# A nanobody against a flavin reductase-like protein

The target is a flavin reductase like domain-containing protein from Pseudomonadota.

Target sequence: MNHSIDPRAMRIAFGRFATGVAVVTTLAPDRAPVGLTVNSFSSVSLDPPLVLWGLMQRSALLPVFLESPRFAVNVLAAEQQALSDRFASRADDRFAGVGWEPGGDGMPLLHDALARFECAVEHVFEAGDHLMFLGRVERFEHRDGDPLLFFSSRYAALRPAALAA

Starting nanobody, numbered sequentially along the chain: EVQLQESGGGLVQAGGSLRLSCAASGRTKFIISMGWFRQAPGKEREFVAEIKWASGRTYYADSVKGRFTISRDNAKNTVYLQMNSLKPEDTAVYYCAALNVSRGRKTYWGQGTQVTVSS

Here is the predicted structure of the unmutated complex.
Amino acid sequence: MNHSIDPRAMRIAFGRFATGVAVVTTLAPDRAPVGLTVNSFSSVSLDPPLVLWGLMQRSALLPVFLESPRFAVNVLAAEQQALSDRFASRADDRFAGVGWEPGGDGMPLLHDALARFECAVEHVFEAGDHLMFLGRVERFEHRDGDPLLFFSSRYAALRPAALAA
Amino acid sequence: EVQLQESGGGLVQAGGSLRLSCAASGRTKFIISMGWFRQAPGKEREFVAEIKWASGRTYYADSVKGRFTISRDNAKNTVYLQMNSLKPEDTAVYYCAALNVSRGRKTYWGQGTQVTVSS
């Protein structure tokens, strides 16, 4: 009975919901920076300030994120597609050549991100093939600029405002 | 909830060895580390050793480095403490601890097992 839903069709349907793109970062137990690209970031609450993102349970990074008490969300700007590709890749050292700076407790913060949220892990829970991470925002910053978008399994950009005809 | 059951305590002569075990049961999926603390009579509970569950990275109190070894068997949800070169000052109740993150970061404790090192 569970086989009645076509996973490919479902993935296509999910892709009709346009999202931003973020890189979630943390520190491994040896203090090495770790990060991955997600499009599952959501704001949840202003009071208390909460955010949410999901990680596949089969991710090689699951133990690192589970063991760390904190993470940062780096919302990517339109010009940062290369960072998105980098943190979605299988590269051995995703941070080689990447501009970043330490935030609180050394948390990796990517340079030039549209917004950066430094979070303490509030809760972790199962949601099917993912674990969801609920974070309480401890510090944040943002800048003006256009977002990197993801739609129908492709990167996208905001359309420039059209001139009236 | 997580339940922790220690075993392996007992009486041993100075210079001897003992191996403690702690099996976790219940909601164990989100355990991220397990470890051992000890409490001698009239003293505060003190850290002994910790192992990170996924990575296997270990941490030790200075007083036990080189003598004690913590290890785990992820399939059995069990942590072990191999205690070698035991001294009378190692006499204490040893408590297993597990850090779980499923509903906030919460530490669960066992009931403790007595270790007595005779001179």

All structures and outcomes here are computed predictions, plausible but untested by experiment.

## The three binding loops

Trial 1. The predicted binding outcome for F30L/R105K, with the starting design as the incumbent, is a wash. In CDR1, binder F30 lies against target V124 and F125, whereas leucine meets target E126 and L131. In CDR3, lysine gives up the arginine's contact with target P69. A new salt bridge from binder R27 to target E126 may help offset the losses. Neither replacement is kept.

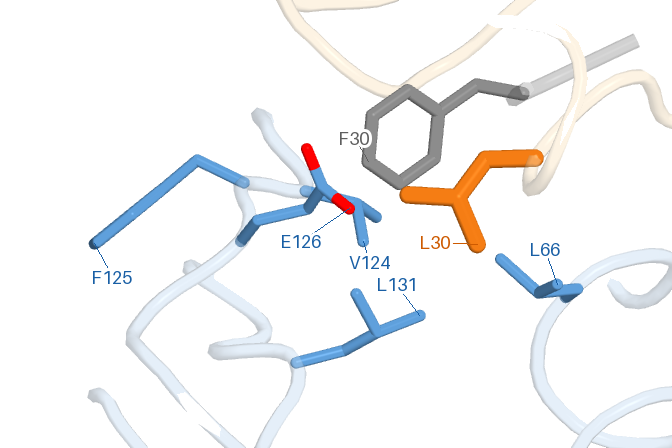
F30L beside target V124, F125, E126 and L131, with the old side chain gray, the new one orange and target residues blue. These views use one predicted model apiece and draw its polar contacts as dashes; only those that persist from model to model count as bonds in the text.

Trial 2. Swap in A54I and the nanobody is predicted to bind much like the incumbent. In CDR2, alanine touches target P63 and hydrogen-bonds through its backbone to target E67. Isoleucine retains both contacts and also rests against target L66 and E67. There appears to be room for bulk but little reward for it, and alanine stays.

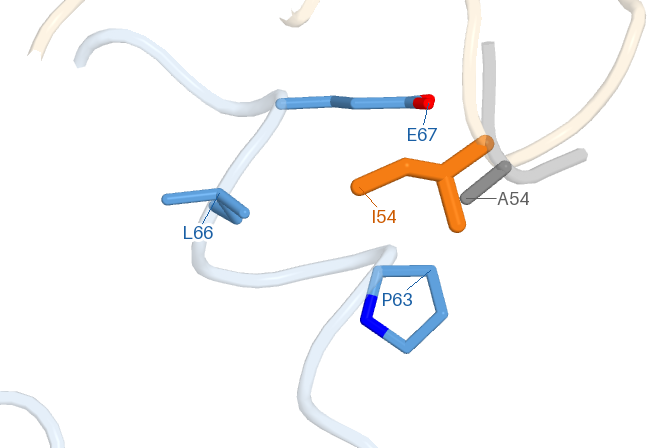
A54I beside target P63, L66 and E67.

Trial 3. A quick pass on S55N/V101L: the pair seems to hurt predicted binding. Binder S55 hydrogen-bonds to target E67 through both backbone and side chain, while binder V101 sits against target V124. The variant has no reliable placement, so its contacts cannot explain the loss. Both replacements are dropped.

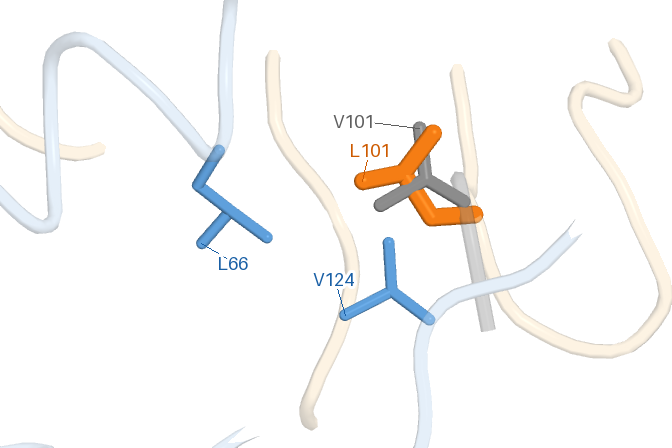
V101L beside target L66 and V124.

Trial 4. The computed binding call for A54Y/R105M is a large gain, and the variant becomes the incumbent. Tyrosine covers target P63, L66 and E67, much as isoleucine does. Where arginine touches target P69, methionine instead lies along target H123 and V124 and forms a backbone-to-backbone hydrogen bond with V124. Its flexible, nonpolar side chain plausibly suits this strand.

The pose also shifts: binder F30 leaves target V124 and reaches target Q57, binder S55 meets target P29, and binder K29 loses its salt bridge to target E126. This trial alone cannot divide the credit between the replacements.

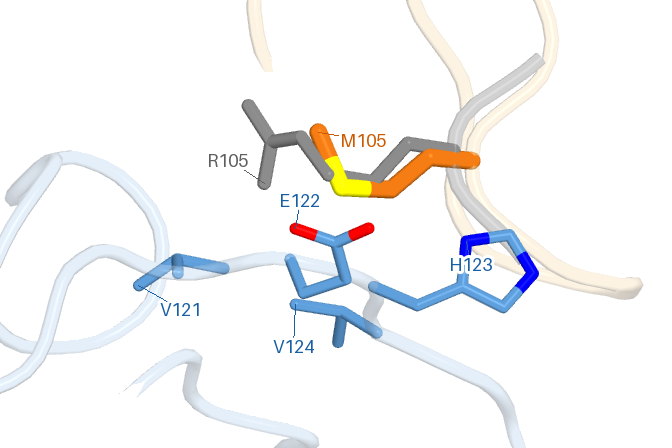
R105M beside target V121 through V124, with the earlier binder laid onto the variant's pose.

Trial 5. Against the incumbent, the predicted outcome for Y54A/R57V is a gain, and both replacements carry forward. The restored alanine sheds the tyrosine's packing but keeps the backbone bond to target E67. Valine trades the arginine's hydrogen bond to the backbone of target P29 for packing against that proline, a reasonable nonpolar match. Binder F30 gains target L62 while losing E126, and binder V101 gains target F125. Tyrosine is evidently dispensable here, which points indirectly to binder M105 as the source of the previous gain.

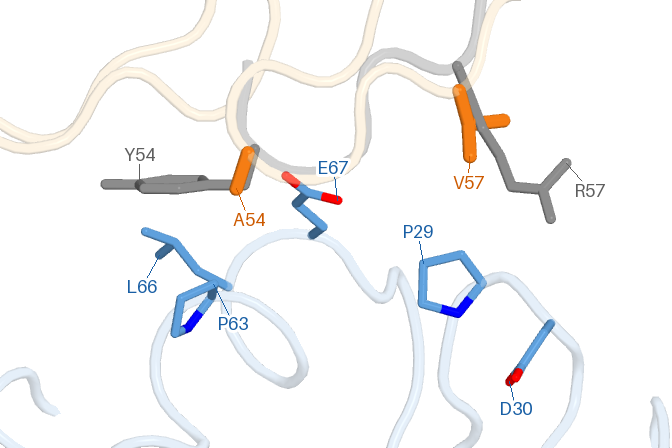
Y54A/R57V beside target P29, P63, L66 and E67.

## CDR1 and CDR3 along the helix and strands

Trial 6. Swap in I32L/V101I and the design ends up a much weaker binder in prediction, so the incumbent stands. Binder I32 rests on target L66 in the helix, but leucine only grazes target L66 and E67. Binder V101 spans target V124 and F125, while the larger isoleucine holds only V124. Both replacements remain hydrophobic, suggesting a problem of shape at one or both sites.

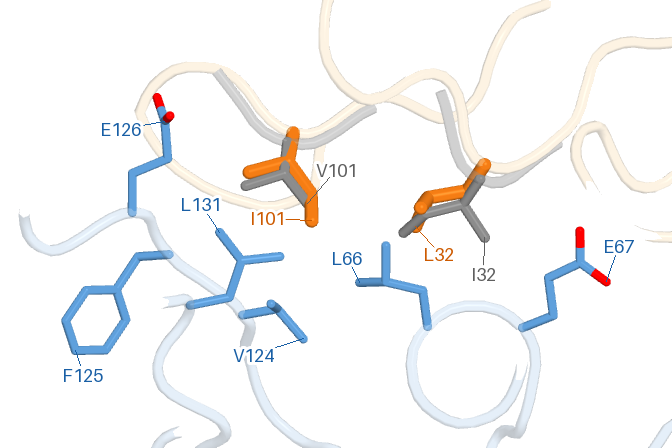
I32L/V101I beside target L66, E67, V124 and F125.

Trial 7. A quick pass on F30L/I32L: the pair seems to hurt modelled binding badly and is discarded. The binder's F30 ring touches target Q57, L62 and L131, whereas leucine keeps only L131 and adds E126. The hydrogen bond from binder K29 to target Q57 disappears, as does the contact from binder V101 to target F125. This time binder L32 does settle against target L66 and E67, so lost helix contact at position 32 cannot explain both this result and the previous one.

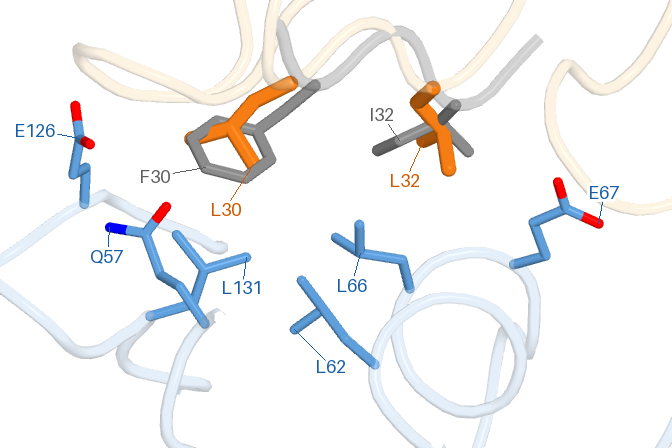
F30L/I32L beside target Q57, L62, L66 and L131.

Trial 8. The predicted binding call for L99E/M105I is a large loss, and neither replacement is kept. Binder position 99 makes no lasting target contact as leucine or glutamate. At 105, isoleucine still touches target V124 but loses the backbone bond to it and the packing on target H123. Branching near the backbone may hinder that pairing, though the new charge at 99 could also disturb the loop.

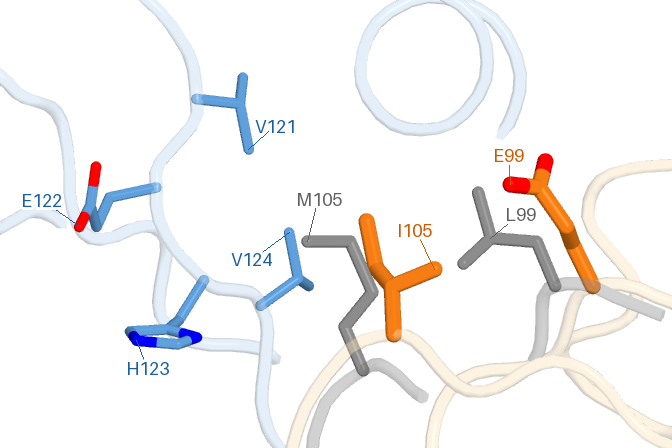
L99E/M105I with target V121 through V124.

Trial 9. Compared with the incumbent, the modelled outcome for F30Y/G104P is a large loss. Tyrosine hydrogen-bonds to target Q57 and touches target E126 and L131, but lacks the phenylalanine's contact with target L62. Binder G104 skims target H123, V124 and F125, while proline skims only H123. The hydroxyl may displace the ring, or proline may constrain the backbone beside binder M105. Both are set aside.

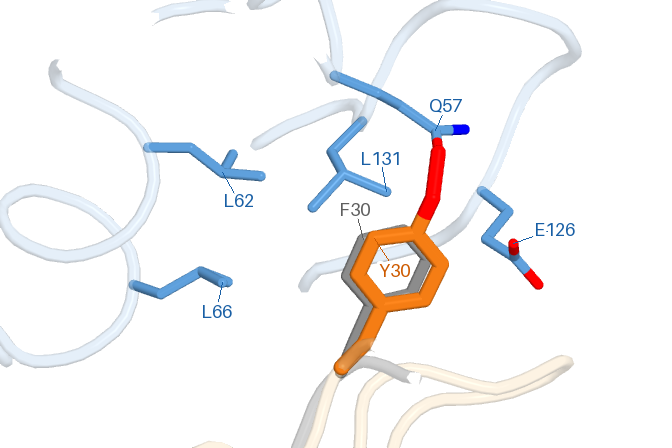
F30Y beside target Q57, L62, E126 and L131.

## Around CDR2 and target E67 and P29

Trial 10. Swap in A54G and the nanobody is expected to bind far more weakly, so alanine stays. Both residues make the backbone hydrogen bond to target E67, leaving the result unexplained by contacts. Glycine's extra flexibility may make the loop's bound shape harder to hold.

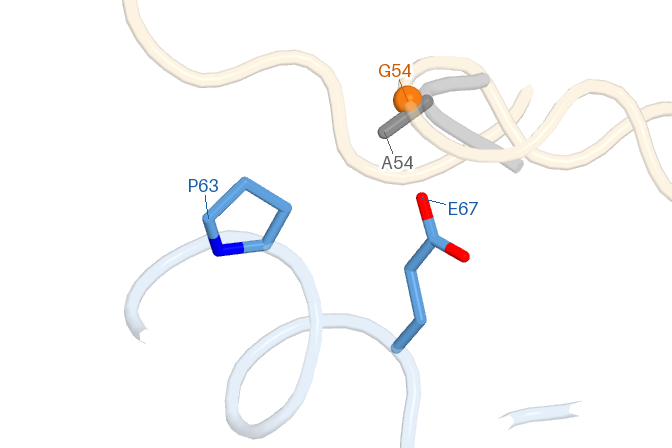
A54G beside target P63 and E67.

Trial 11. On a quick pass, S55L/S102Y seems to hurt predicted binding severely and is dropped. Leucine spreads over target P29, P63, V64 and E67 and keeps the backbone bond, but cannot reproduce the serine's side-chain hydrogen bond to E67. Binder position 102 only brushes target E126 either way. Elsewhere, binder R27, K29 and F30 lose their respective links to target E126, Q57 and L62. Wider packing apparently fails to compensate.

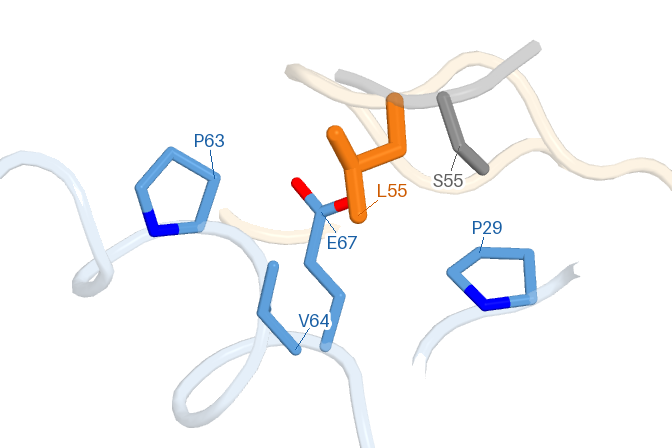
S55L beside target P29, P63, V64 and E67.

Trial 12. The computed binding call for V57F is essentially no change. Phenylalanine keeps the valine's contact with target P29 and extends to target D30. Covering more of this loop seems to add little, and valine stays.

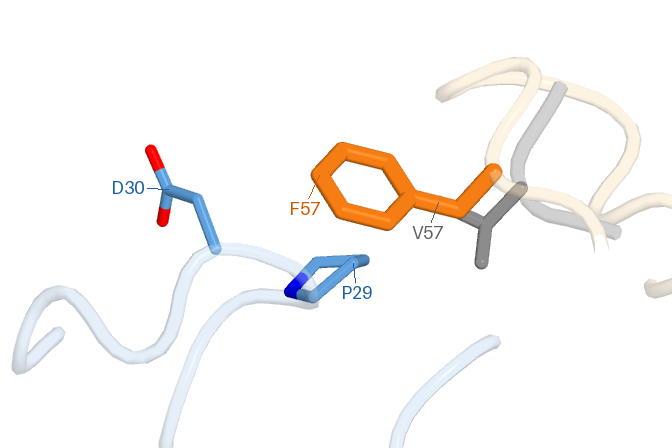
V57F beside target P29 and D30.

Trial 13. The predicted outcome for F30R/S55R, set against the incumbent, is a large loss, and neither carries forward. Long, charged side chains replace both the ring lying on target L62 and L131 and the small hydroxyl bonded to target E67. Either could be disruptive, but the variant's position is too uncertain to read new contacts.

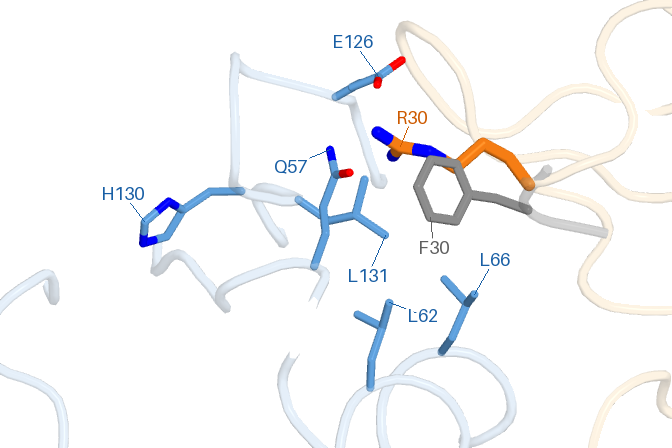
F30R beside target Q57, L62, E126 and L131, with the variant laid onto the earlier design's pose.

Trial 14. Swap in V57I and modelled binding ends up about level with the incumbent, which is retained. Isoleucine leans on target P29 just as valine does, suggesting that the smaller side chain already suffices.

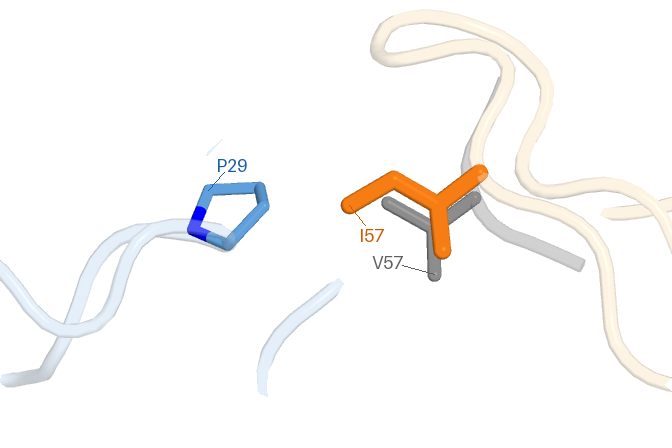
V57I beside target P29.

Trial 15. A quick pass on S55D: it seems to hurt predicted binding greatly, so serine stays. No dependable pose emerges, but this single replacement shows that binder position 55 matters in its own right. Aspartate cannot donate the serine's side-chain hydrogen bond to target E67, and its negative charge would probably repel that glutamate.

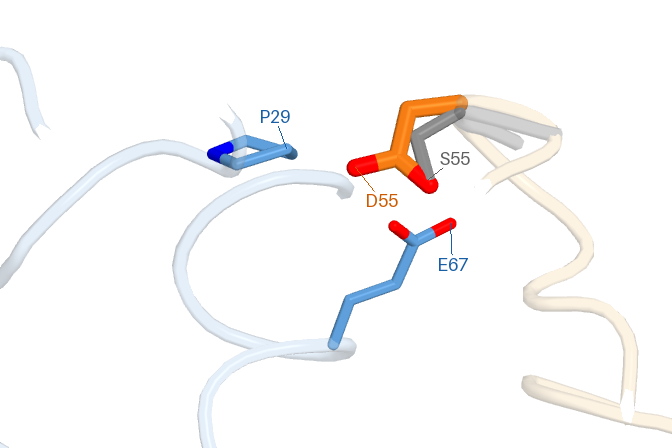
S55D beside target P29 and E67, with the variant laid onto the earlier design's pose.

## The hydrophobic contacts and their surroundings

Trial 16. The modelled binding call for F30L/I32M is a loss, and the incumbent holds. Leucine at 30 again meets target E126 and L131 without reaching Q57 or L62. Methionine preserves the contact with target L66, while binder V101 exchanges target F125 for L66. The drop is milder than with F30L/I32L, suggesting that methionine fits position 32 better than leucine does, at least alongside binder L30.

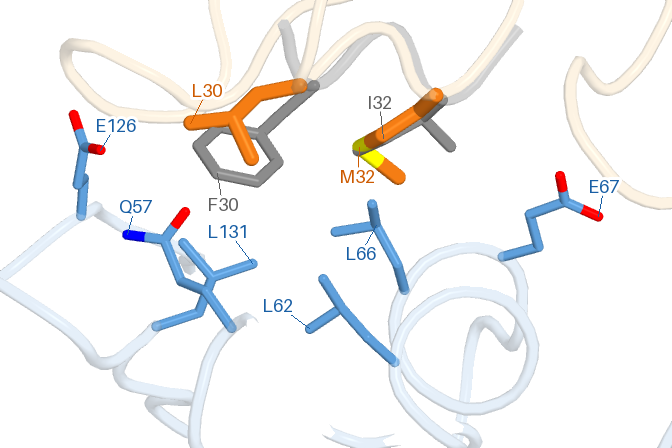
F30L/I32M beside target Q57, L62, L66, E126 and L131.

Trial 17. With the incumbent as the comparison, the predicted outcome for N100L is a gain, and the replacement is adopted. Neither residue has a stable target contact, so direct contacts do not explain it. Leucine may help CDR3 hold a shape that presents the neighbouring binder V101.

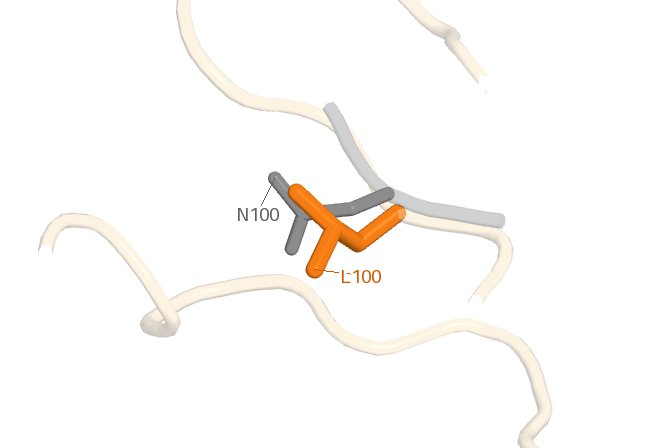
N100L, with no target residue near enough to draw.

Trial 18. Swap V57F into this new incumbent and predicted binding ends up about the same. The ring once more adds target D30 to the contact with target P29, without evident benefit, and valine remains.

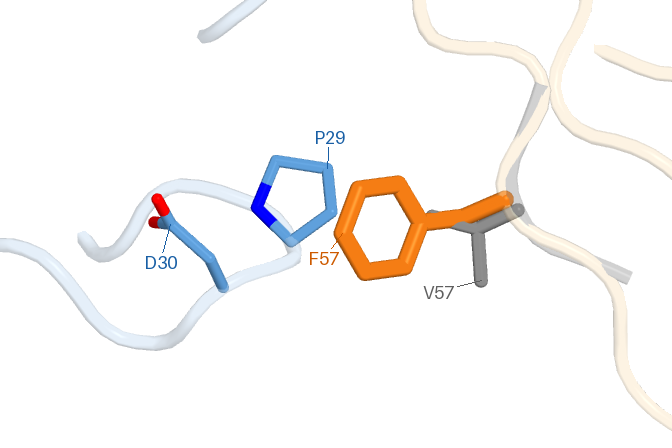
V57F with target P29 and D30.

## The whole interface

The best design carries R57V/N100L/R105M and is predicted to bind far better than the start, with a confidently modelled interface.

Final sequence: EVQLQESGGGLVQAGGSLRLSCAASGRTKFIISMGWFRQAPGKEREFVAEIKWASGVTYYADSVKGRFTISRDNAKNTVYLQMNSLKPEDTAVYYCAALLVSRGMKTYWGQGTQVTVSS

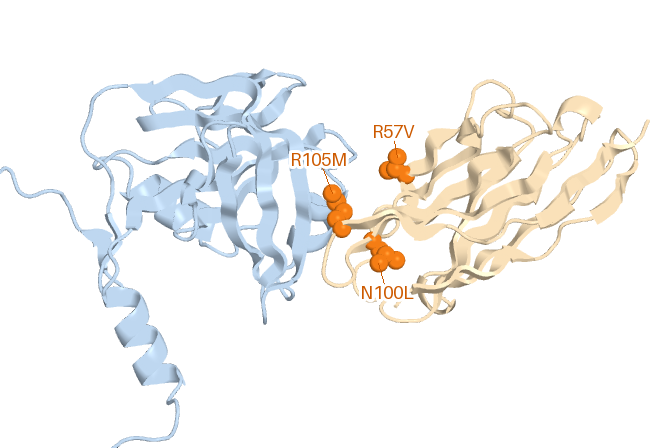
The final complex, with the target pale blue, the binder pale orange and side chains that differ from the start as orange spheres.

The predictions favor closely fitting nonpolar side chains across the target's helix and strands. Binder F30 reaches target Q57, L62, L66, E126 and L131, binder I32 rests on target L66, and binder V101 covers target V124 and F125. An unbranched methionine at binder 105 lies on target H123 and V124, and leucine is preferred to asparagine at binder 100, probably for indirect reasons.

Polar links complete the modelled fit. The backbones of binder R103 and M105 pair with those of target E126 and V124, binder R27 forms a salt bridge with target E126, and binder K29 bonds to target Q57. In CDR2, where binder K52 lies against target E67, the predictions favor alanine at 54 and a small hydroxyl at 55, both residues hydrogen-bonding to that glutamate. Binder position 57 is permissive, with valine, isoleucine and phenylalanine serving about equally against target P29.

The clearest things to avoid in the binder are glycine at 54 and aspartate at 55. Replacing F30, I32, V101 or M105, or putting larger residues at 55, also looks unfavorable in this pose, although that evidence comes from paired replacements. Extra bulk at 54 or 57 can add contacts without improving predicted binding.